# Side-chain replacements in an antibody Fv against Gar1

The target is Gar1, a component of the H/ACA RNA-protein complex, from the Asgard group of archaea.

Target sequence (residues cited without a prefix): MERERIKKLGAVEYFTDLGHAIVHDPPKLPKIGSNVVTERMEHIGKIADIFGPVKSPYVSIRIKPQYKETIEVDTTLYVIDRKPPNVRQRKKSYSHKYSKAIKK

Starting Fv (heavy chain H: and light chain L:, each numbered sequentially): VH: EVKLVESGGDLVKPGGSLKLSCAASGFTFDDYNMSWVRQTPDKRLEWVATITFVLNKKYYPDSVKGRFTISRDNAKNTLYLQIDSLKSEDTAIYFCARDIFFEGEDYWGQGTSVTVSS VL: DIVMTQSPATLSVTPGDRVSLSCRASQTVAKLLHWYQQKSHESPRLLIKFADQLESGIPSRFSGSGSGSDFTLSINSVEPEDVGVYYCQNTRDLPFTFGGGTKLEIK

Co-folded model of the target and the binder:
Amino acid sequence: MERERIKKLGAVEYFTDLGHAIVHDPPKLPKIGSNVVTERMEHIGKIADIFGPVKSPYVSIRIKPQYKETIEVDTTLYVIDRKPPNVRQRKKSYSHKYSKAIKK
Amino acid sequence: EVKLVESGGDLVKPGGSLKLSCAASGFTFDDYNMSWVRQTPDKRLEWVATITFVLNKKYYPDSVKGRFTISRDNAKNTLYLQIDSLKSEDTAIYFCARDIFFEGEDYWGQGTSVTVSS
Amino acid sequence: DIVMTQSPATLSVTPGDRVSLSCRASQTVAKLLHWYQQKSHESPRLLIKFADQLESGIPSRFSGSGSGSDFTLSINSVEPEDVGVYYCQNTRDLPFTFGGGTKLEIK
Repeated sequence: MERERIKKLGAVEYFTDLGHAIVHDPPKLPKIGSNVVTERMEHIGKIADIFGPVKSPYVSIRIKPQYKETIEVDTTLYVIDRKPPNVRQRKKSYSHKYSKAIKK
Repeated sequence: EVKLVESGGDLVKPGGSLKLSCAASGFTFDDYNMSWVRQTPDKRLEWVATITFVLNKKYYPDSVKGRFTISRDNAKNTLYLQIDSLKSEDTAIYFCARDIFFEGEDYWGQGTSVTVSS
Repeated sequence: DIVMTQSPATLSVTPGDRVSLSCRASQTVAKLLHWYQQKSHESPRLLIKFADQLESGIPSRFSGSGSGSDFTLSINSVEPEDVGVYYCQNTRDLPFTFGGGTKLEIK
């Protein structure tokens, strides 16, 4: 069974006073802490919270400082399943390739 | 150790074609965007293609769009660049580079040389 | 296309000097600006991402600053091994343009 690595979250509806982006009523409910990207695959932040009505929830996204000036209302956001690589020097990488569903 | 090794550069005539390859090792290839960046004889750097690791979205500057095709084979840990309708302006060293989330190119190969000459 | 303009074109210095290299964008790139070093006969190497975030393994004498359209790469005490060409790159908008480079030399 092929695992979907990207799921549409939705367009930014507004920003909170703390600068979080808010998306309303995503097609599929994301997990808190999931990585959030733009259509172009810029990693702009993570899912911070989910709130509001059970049938029409709101999703809060904490935006990285470098992207706070570039993300605006109506920007479409996505959630991806992406494990960060081990980029530390002198540690051997264990990133041997398996099936596409099992990485690192 | 991240390693990127390009091959396939050659001397070709205008209007010709080449396919460049980049063999990747030392990281989970499937989890990275991959790019081609070229360096012309005047030492200028020019980004020429990126393919995303999710959905294989492909991006090009207008200068090469329609002539260049980036592709990847994740089973072989290999990145490709098909370069068609070659012009003298395409003469350059072509580098394979690793990218994640467009945060810059964090590892580069040694490059492969393409010369377009009549 | 966002034009990235680097100055000076060439900078000749003595080991131990503090140096600054300028990169200017024709439009705002916010902090979506990266710096690379290319030593003679080598491939480029990422030094700094997002204007001011030093890459792992890069000596702490390198630093970056700026936001919007004006950016600076600084080396607080130049070493002989720092000789090379330094490039800035925009990733705010396609195409991802590079500056023309600043060549750093030792006198």

All structures and outcomes here are computed, with each effect judged at a predicted interface rather than measured.

1. The first mutant is H:F101E. In the starting design, our initial baseline, H:Phe101 of CDR-H3 lies against Val37, Met41, Glu42, His43, Ile80 and Arg82. The predicted verdict on binding: worsened. The pose shifts, and the glutamate hydrogen-bonds to His43 and forms a salt bridge with Lys64. These polar contacts probably cannot repay the loss of a ring covering a largely nonpolar patch. The baseline stands.

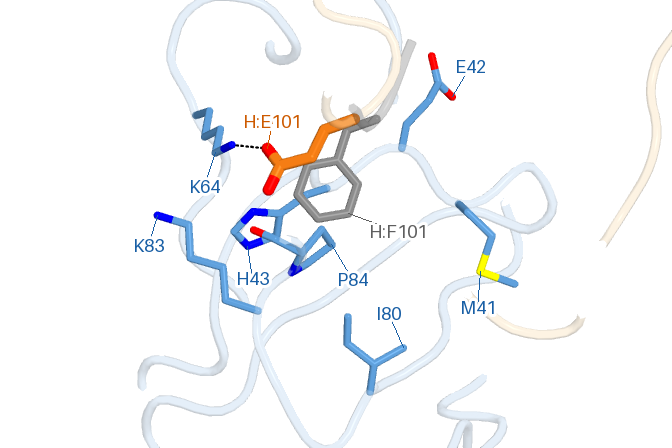
H:F101E near Met41, His43, Lys64 and Ile80, with the old side chain in gray, the new one in orange and target residues in blue. The close-ups each come from a single predicted structure, whose polar contacts are dashed; the text follows the consensus of the predictions, so the two can differ.

2. In H:K57R/L:F50Y, the original CDR-H2 lysine binds Glu39 through a salt bridge and a backbone hydrogen bond, while the CDR-L2 phenylalanine rests on Gln66 and Tyr67 of a target helix. The pair is predicted to lower affinity. Both new residues keep the same partners in a shifted pose, so the contacts do not explain the decline. Neither replacement is kept.

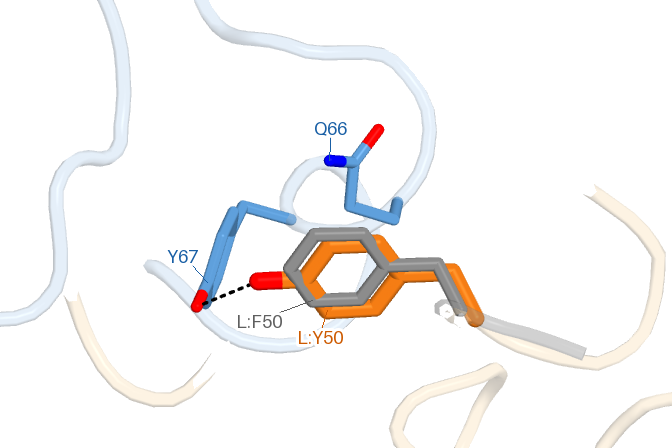
L:F50Y beside Gln66 and Tyr67.

3. H:T28D/H:F102W changes a CDR-H1 threonine with no steady target contact and a CDR-H3 phenylalanine that leans on Arg40. Against the target, this mutant is predicted to outperform the baseline, and it becomes the new one. H:Trp102 spreads across Arg40, Met41 and Glu42 and hydrogen-bonds to the Arg40 backbone, while H:Asp28 only grazes Lys83. The pose shifts and H:Phe101 leaves Ile80. An indole offers more surface than a phenyl ring, plus an NH donor, making tryptophan the likelier contributor, although this mutant cannot separate the two.

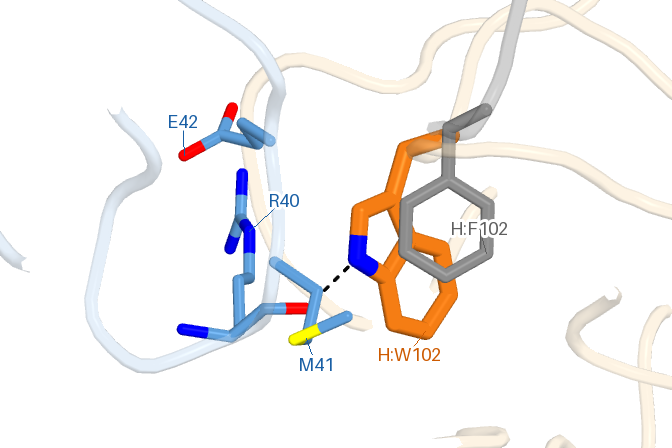
H:F102W with Arg40, Met41 and Glu42.

4. H:D30E/L:F96D lengthens a CDR-H1 aspartate that brushes Arg5 and replaces the CDR-L3 ring lying against Arg40. The computed verdict: binding is greatly worsened, and the baseline stays. No reliable pose emerges, so there are no new contacts to interpret, and either replacement or both could be responsible.

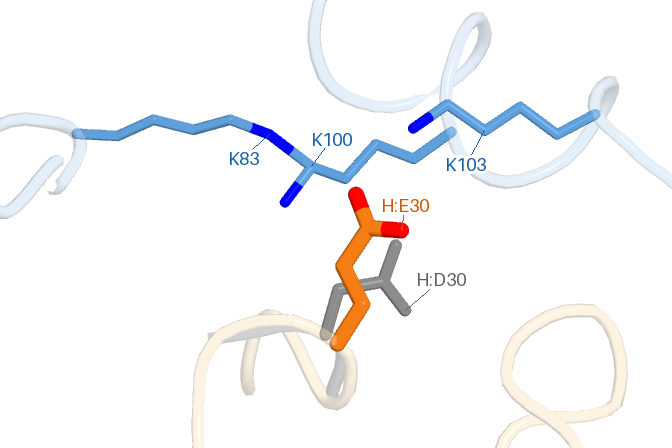
H:D30E overlaid on the earlier design's pose, with the target's Lys83, Lys100 and Lys103.

5. H:F53D/L:F96W alters two aromatic residues. H:Phe53 of CDR-H2 touches Arg5, Met41, Ile80 and Arg82, and L:Phe96 touches Arg40. Together the replacements are predicted to lower affinity sharply, and both are dropped. Again the complex cannot be placed with confidence. A carboxylate beside Met41 and Ile80 might be costly to bury, or the tryptophan might crowd its neighbors, but neither idea is tested alone.

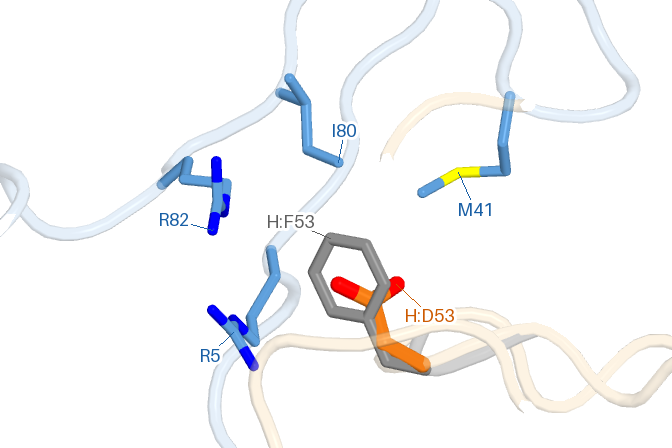
H:F53D overlaid on the earlier design's pose, with Arg5, Met41, Ile80 and Arg82.

6. H:D28Q removes the charge from the CDR-H1 aspartate at the edge of Lys83. The mutant is predicted to perform on par with the baseline, which is retained. The glutamine finds no lasting partner. The charge here evidently matters little, which supports the inference that H:Trp102 supplied the gain in mutant 3.

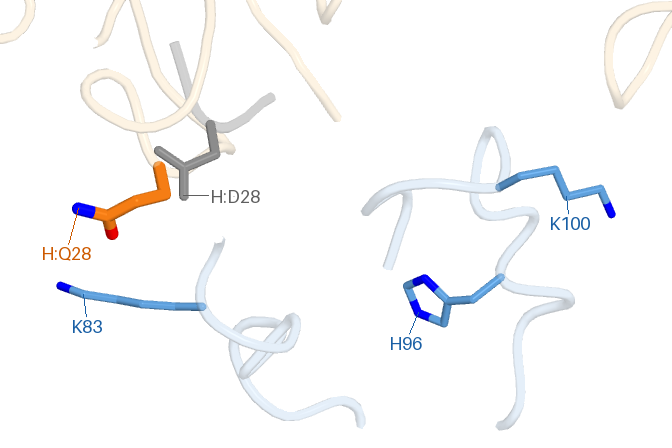
H:D28Q with the target's Lys83, His96 and Lys100.

7. H:F101Y adds a hydroxyl to the CDR-H3 ring that now contacts Val37, Met41, His43 and Arg82. The predicted verdict on binding: steady. Tyrosine keeps those partners and hydrogen-bonds to Arg82, but the pose shifts and H:Trp102 loses Met41. The six-membered ring appears to do the main work, with the extra bond bringing no net benefit. Phenylalanine stays.

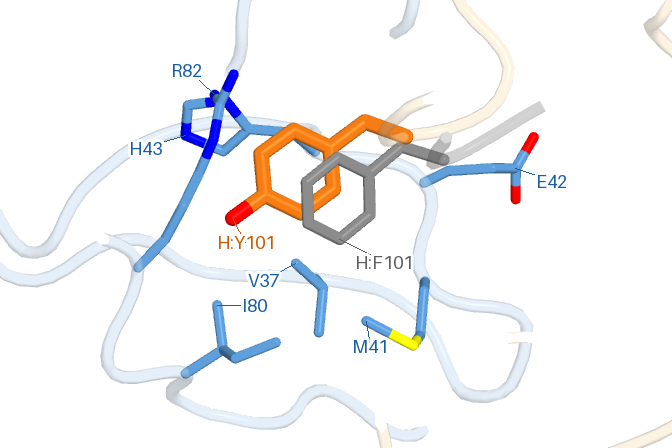
H:F101Y among Val37, Met41, His43, Ile80 and Arg82.

8. H:I100Y puts an aromatic residue in place of the CDR-H3 isoleucine that sits against Arg82. This replacement is predicted to raise affinity, and it joins the baseline. The tyrosine itself only skims Arg82. Around it, H:Phe101 regains Ile80, while H:Phe53 gives up Arg82 and H:Val54 gives up Ile80. The benefit may come indirectly from reseating the neighboring ring, since the tyrosine's own contacts do not account for it.

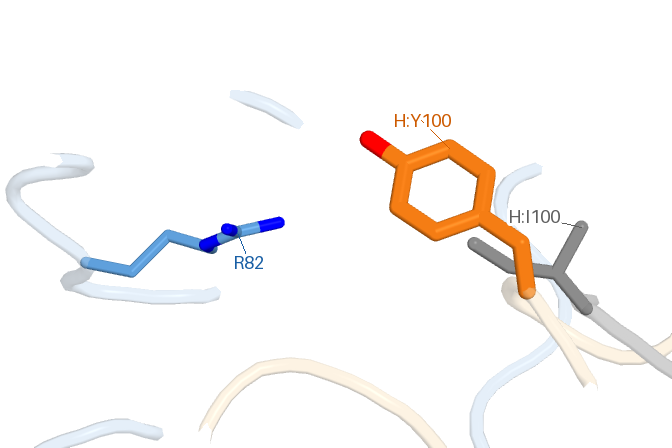
H:I100Y beside Arg82.

9. L:F50N/L:F96E exchanges two light-chain rings for polar side chains. The first lies on Gln66 and Tyr67, the second on Arg40. The mutant is predicted to match the baseline and is not adopted. L:Asn50 retains only Gln66, and L:Glu96 has no stable contact. In the shifted pose, H:Glu103 hydrogen-bonds to Gln66 and Tyr67, perhaps offsetting contacts lost at Val37, Glu39 and Met41. An acid at L:96 can thus be tolerated, so charge alone is unlikely to explain mutant 4.

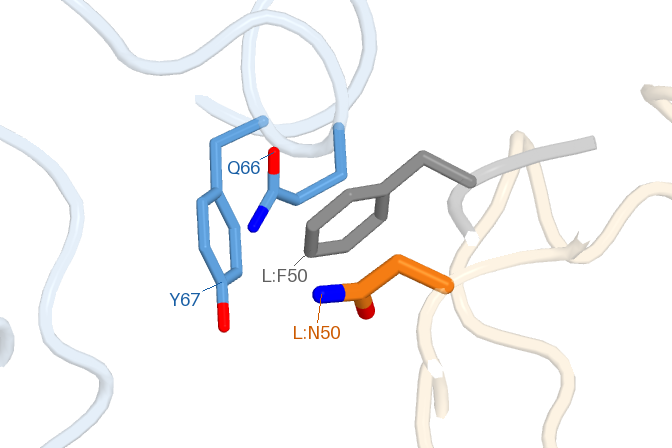
L:F50N with Gln66 and Tyr67.

10. H:V54I adds a methylene group to a CDR-H2 valine touching Arg5, Ile6 and Met41. The computed verdict on binding: steady, so the baseline keeps valine. Isoleucine holds Ile6 and Met41 but not Arg5. As the pose shifts, H:Tyr100 reaches Pro84 and Pro85, and H:Phe53 leaves Ile80. This nonpolar spot seems to accept either branched side chain.

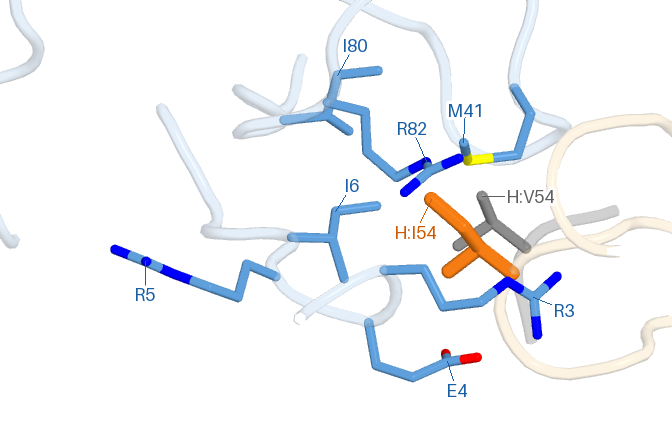
H:V54I near Arg5, Ile6, Met41 and Ile80.

11. H:F53W/L:L32F enlarges two residues. H:Phe53 contacts Arg5, Met41 and Ile80, while L:Leu32 of CDR-L1 contacts Gln66, Tyr67 and Thr70. The pair is predicted to reduce affinity greatly and is discarded. Tryptophan keeps the same partners, and the new phenylalanine loses Gln66. Elsewhere, H:Lys57 loses its hydrogen bond to the Glu39 backbone, H:Tyr59 leaves Arg40 and L:Phe50 leaves Tyr67. Extra bulk at one or both sites may keep the surrounding residues from seating closely.

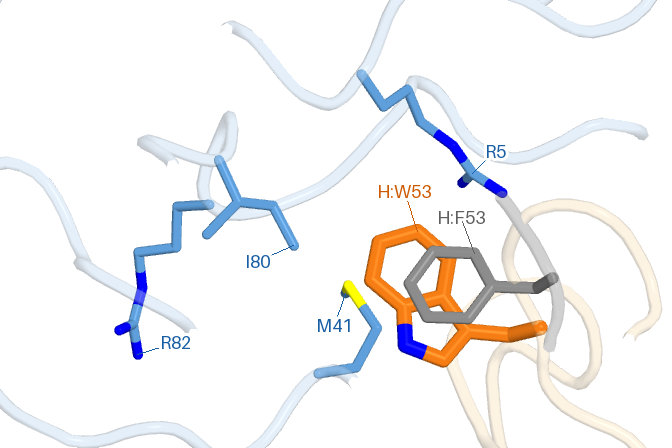
H:F53W with Arg5, Met41, Ile80 and Arg82.

12. H:F53V/L:F96S shrinks the ring on Arg5, Met41 and Ile80 and the ring on Arg40. The mutant is predicted to do about as well as the baseline, which remains in place. H:Val53 keeps only Met41, and L:Ser96 makes no consistent contact. The pose shifts, loosening other contacts with Met41 but bringing H:Thr52 onto Arg40 and H:Tyr100 onto Pro84. Neither ring appears indispensable, perhaps because smaller residues leave the binder room to resettle.

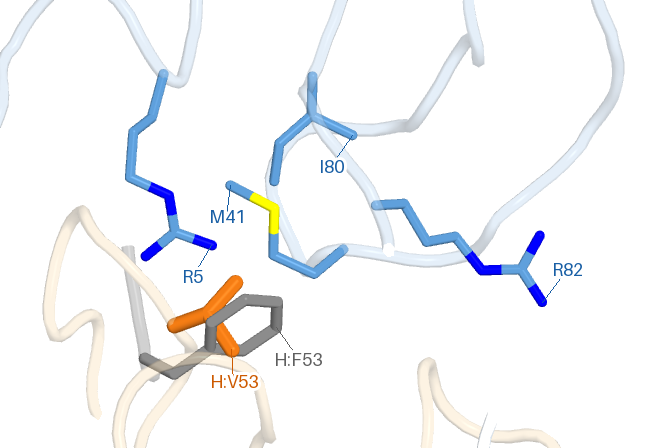
H:F53V with Arg5, Met41, Ile80 and Arg82.

13. H:D28E/L:A30R extends a CDR-H1 aspartate that now has no steady partner and a CDR-L1 alanine that touches Glu69. The predicted verdict on binding: worsened, and neither replacement is carried forward. Yet H:Glu28 forms a salt bridge with Lys83, and L:Arg30 lies along Glu69 and Thr70, hydrogen-bonding to the Glu69 backbone. L:Arg92, meanwhile, loses Thr70. Long, charged side chains give up hydration and mobility when they bind, which may outweigh such peripheral gains.

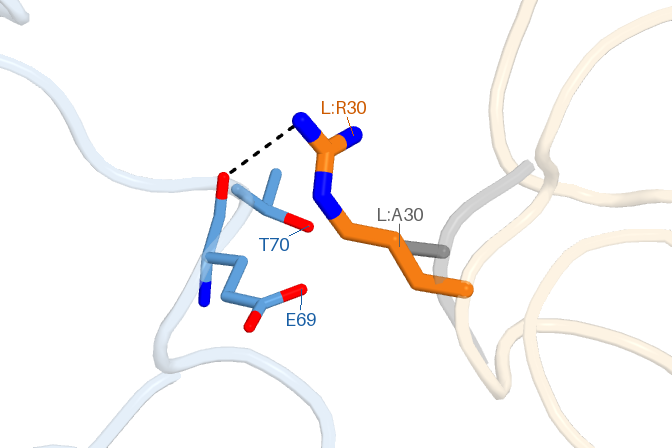
L:A30R beside Glu69 and Thr70.

14. H:F101E returns, now in a baseline containing H:Tyr100 and H:Trp102, where the phenylalanine covers Val37, Met41, His43 and Ile80. Here it is predicted to lower affinity sharply, and the baseline stands. As before, the pose shifts and the glutamate engages His43 and Lys64, abandoning the nonpolar residues. The same trade in two backgrounds strongly suggests that this site needs hydrophobic coverage.

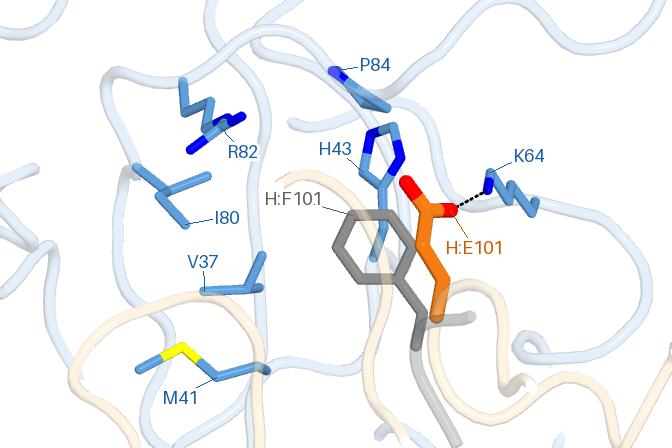
H:F101E with Val37, Met41, His43, Lys64 and Ile80.

15. H:F101H/L:A30S replaces that same ring on Val37, Met41, His43 and Ile80, along with the alanine beside Glu69. The mutant is predicted to perform worse than the baseline and is set aside. In a shifted pose, histidine hydrogen-bonds to the Met41 backbone and touches Glu42 and His43, but loses Val37 and Ile80. L:Ser30 hydrogen-bonds to Glu69, and H:Tyr59 leaves Arg40. A smaller, more polar ring at H:101 would fit the pattern seen with glutamate, though the serine may share the blame.

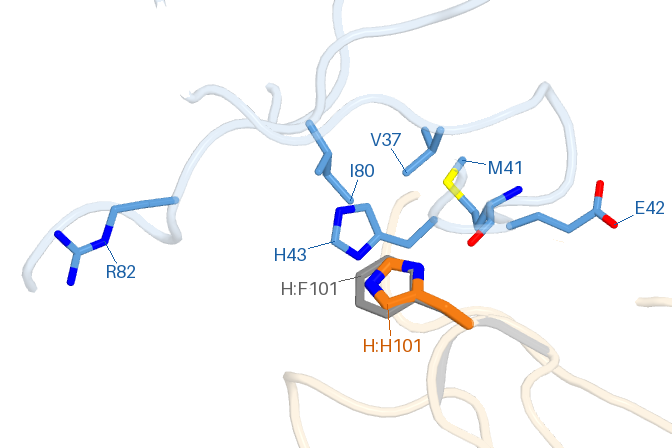
H:F101H among Val37, Met41, Glu42, His43 and Ile80.

16. H:D30N/H:V54I neutralizes the CDR-H1 aspartate whose backbone hydrogen-bonds to Arg5 and enlarges the valine on Arg5, Ile6 and Met41. The computed verdict on binding: improved, and both replacements are kept. H:Ile54 retains the valine's partners, while H:Asn30 makes only glancing contact with Arg5. The pose shifts so that H:Asp31 and H:Phe53 meet Pro84, H:Tyr32 hydrogen-bonds to the Pro85 backbone, and H:Phe53 leaves Ile80. Since H:V54I alone made no clear difference, the gain probably requires the asparagine, alone or in combination, and may arise from the closer fit to the proline-containing loop.

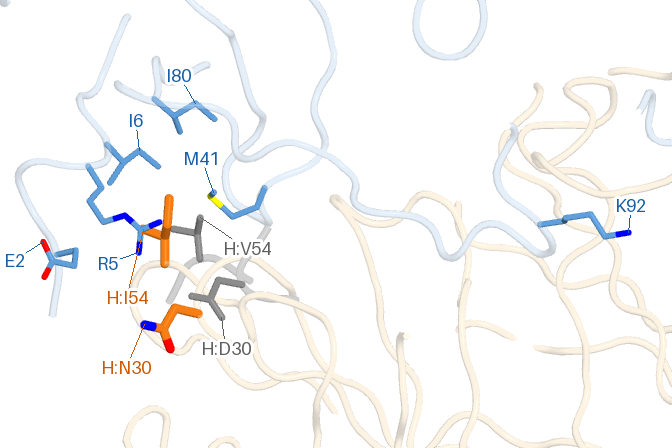
H:D30N and H:V54I with Glu2, Arg5, Ile6, Met41 and Ile80.

The best design overall is this last baseline, H:T28D/H:D30N/H:V54I/H:I100Y/H:F102W. It has a confidently modeled interface and is predicted to bind far better than the starting Fv.

Final sequence: VH: EVKLVESGGDLVKPGGSLKLSCAASGFDFNDYNMSWVRQTPDKRLEWVATITFILNKKYYPDSVKGRFTISRDNAKNTLYLQIDSLKSEDTAIYFCARDYFWEGEDYWGQGTSVTVSS VL: DIVMTQSPATLSVTPGDRVSLSCRASQTVAKLLHWYQQKSHESPRLLIKFADQLESGIPSRFSGSGSGSDFTLSINSVEPEDVGVYYCQNTRDLPFTFGGGTKLEIK

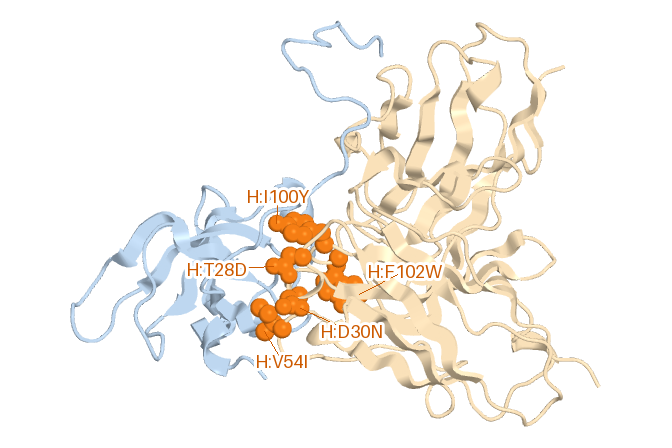
The final complex, with Gar1 in pale blue, the Fv in pale orange and the side chains that differ from the start as orange spheres.

For this surface of Gar1, the predictions favor an aromatic CDR-H3 at the center. H:101 needs a large, mostly nonpolar ring, phenylalanine or tyrosine, over Val37, Met41 and His43. Tryptophan suits H:102, where it can cover the Arg40–Glu42 loop and bond to its backbone. Tyrosine is favored at H:100, and in the final model it lies along Lys83 to Asn86, part of a target loop also held by hydrogen bonds from H:Tyr32, H:Arg98 and H:Tyr107.

Around this center, the models favor a branched aliphatic residue at H:54 for Ile6 and Met41, and neutral asparagine at H:30 alongside H:Ile54. H:Lys57 pairs with Glu39, H:Glu103 with Lys64, and the backbones of L:Thr91 and L:Arg92 with Arg40, although none of these contacts is tested in isolation. H:28 is permissive, and the rings at H:53, L:50 and L:96 can give way to smaller residues in some combinations, without predicted gain.

The clearest thing to avoid is an acid at H:101. Paired replacements also advise caution with histidine there, with extra bulk at H:53 and L:32, and with long, charged side chains at the rim. In these predictions, an added salt bridge or hydrogen bond does not make up for uncovering the nonpolar patch around Met41.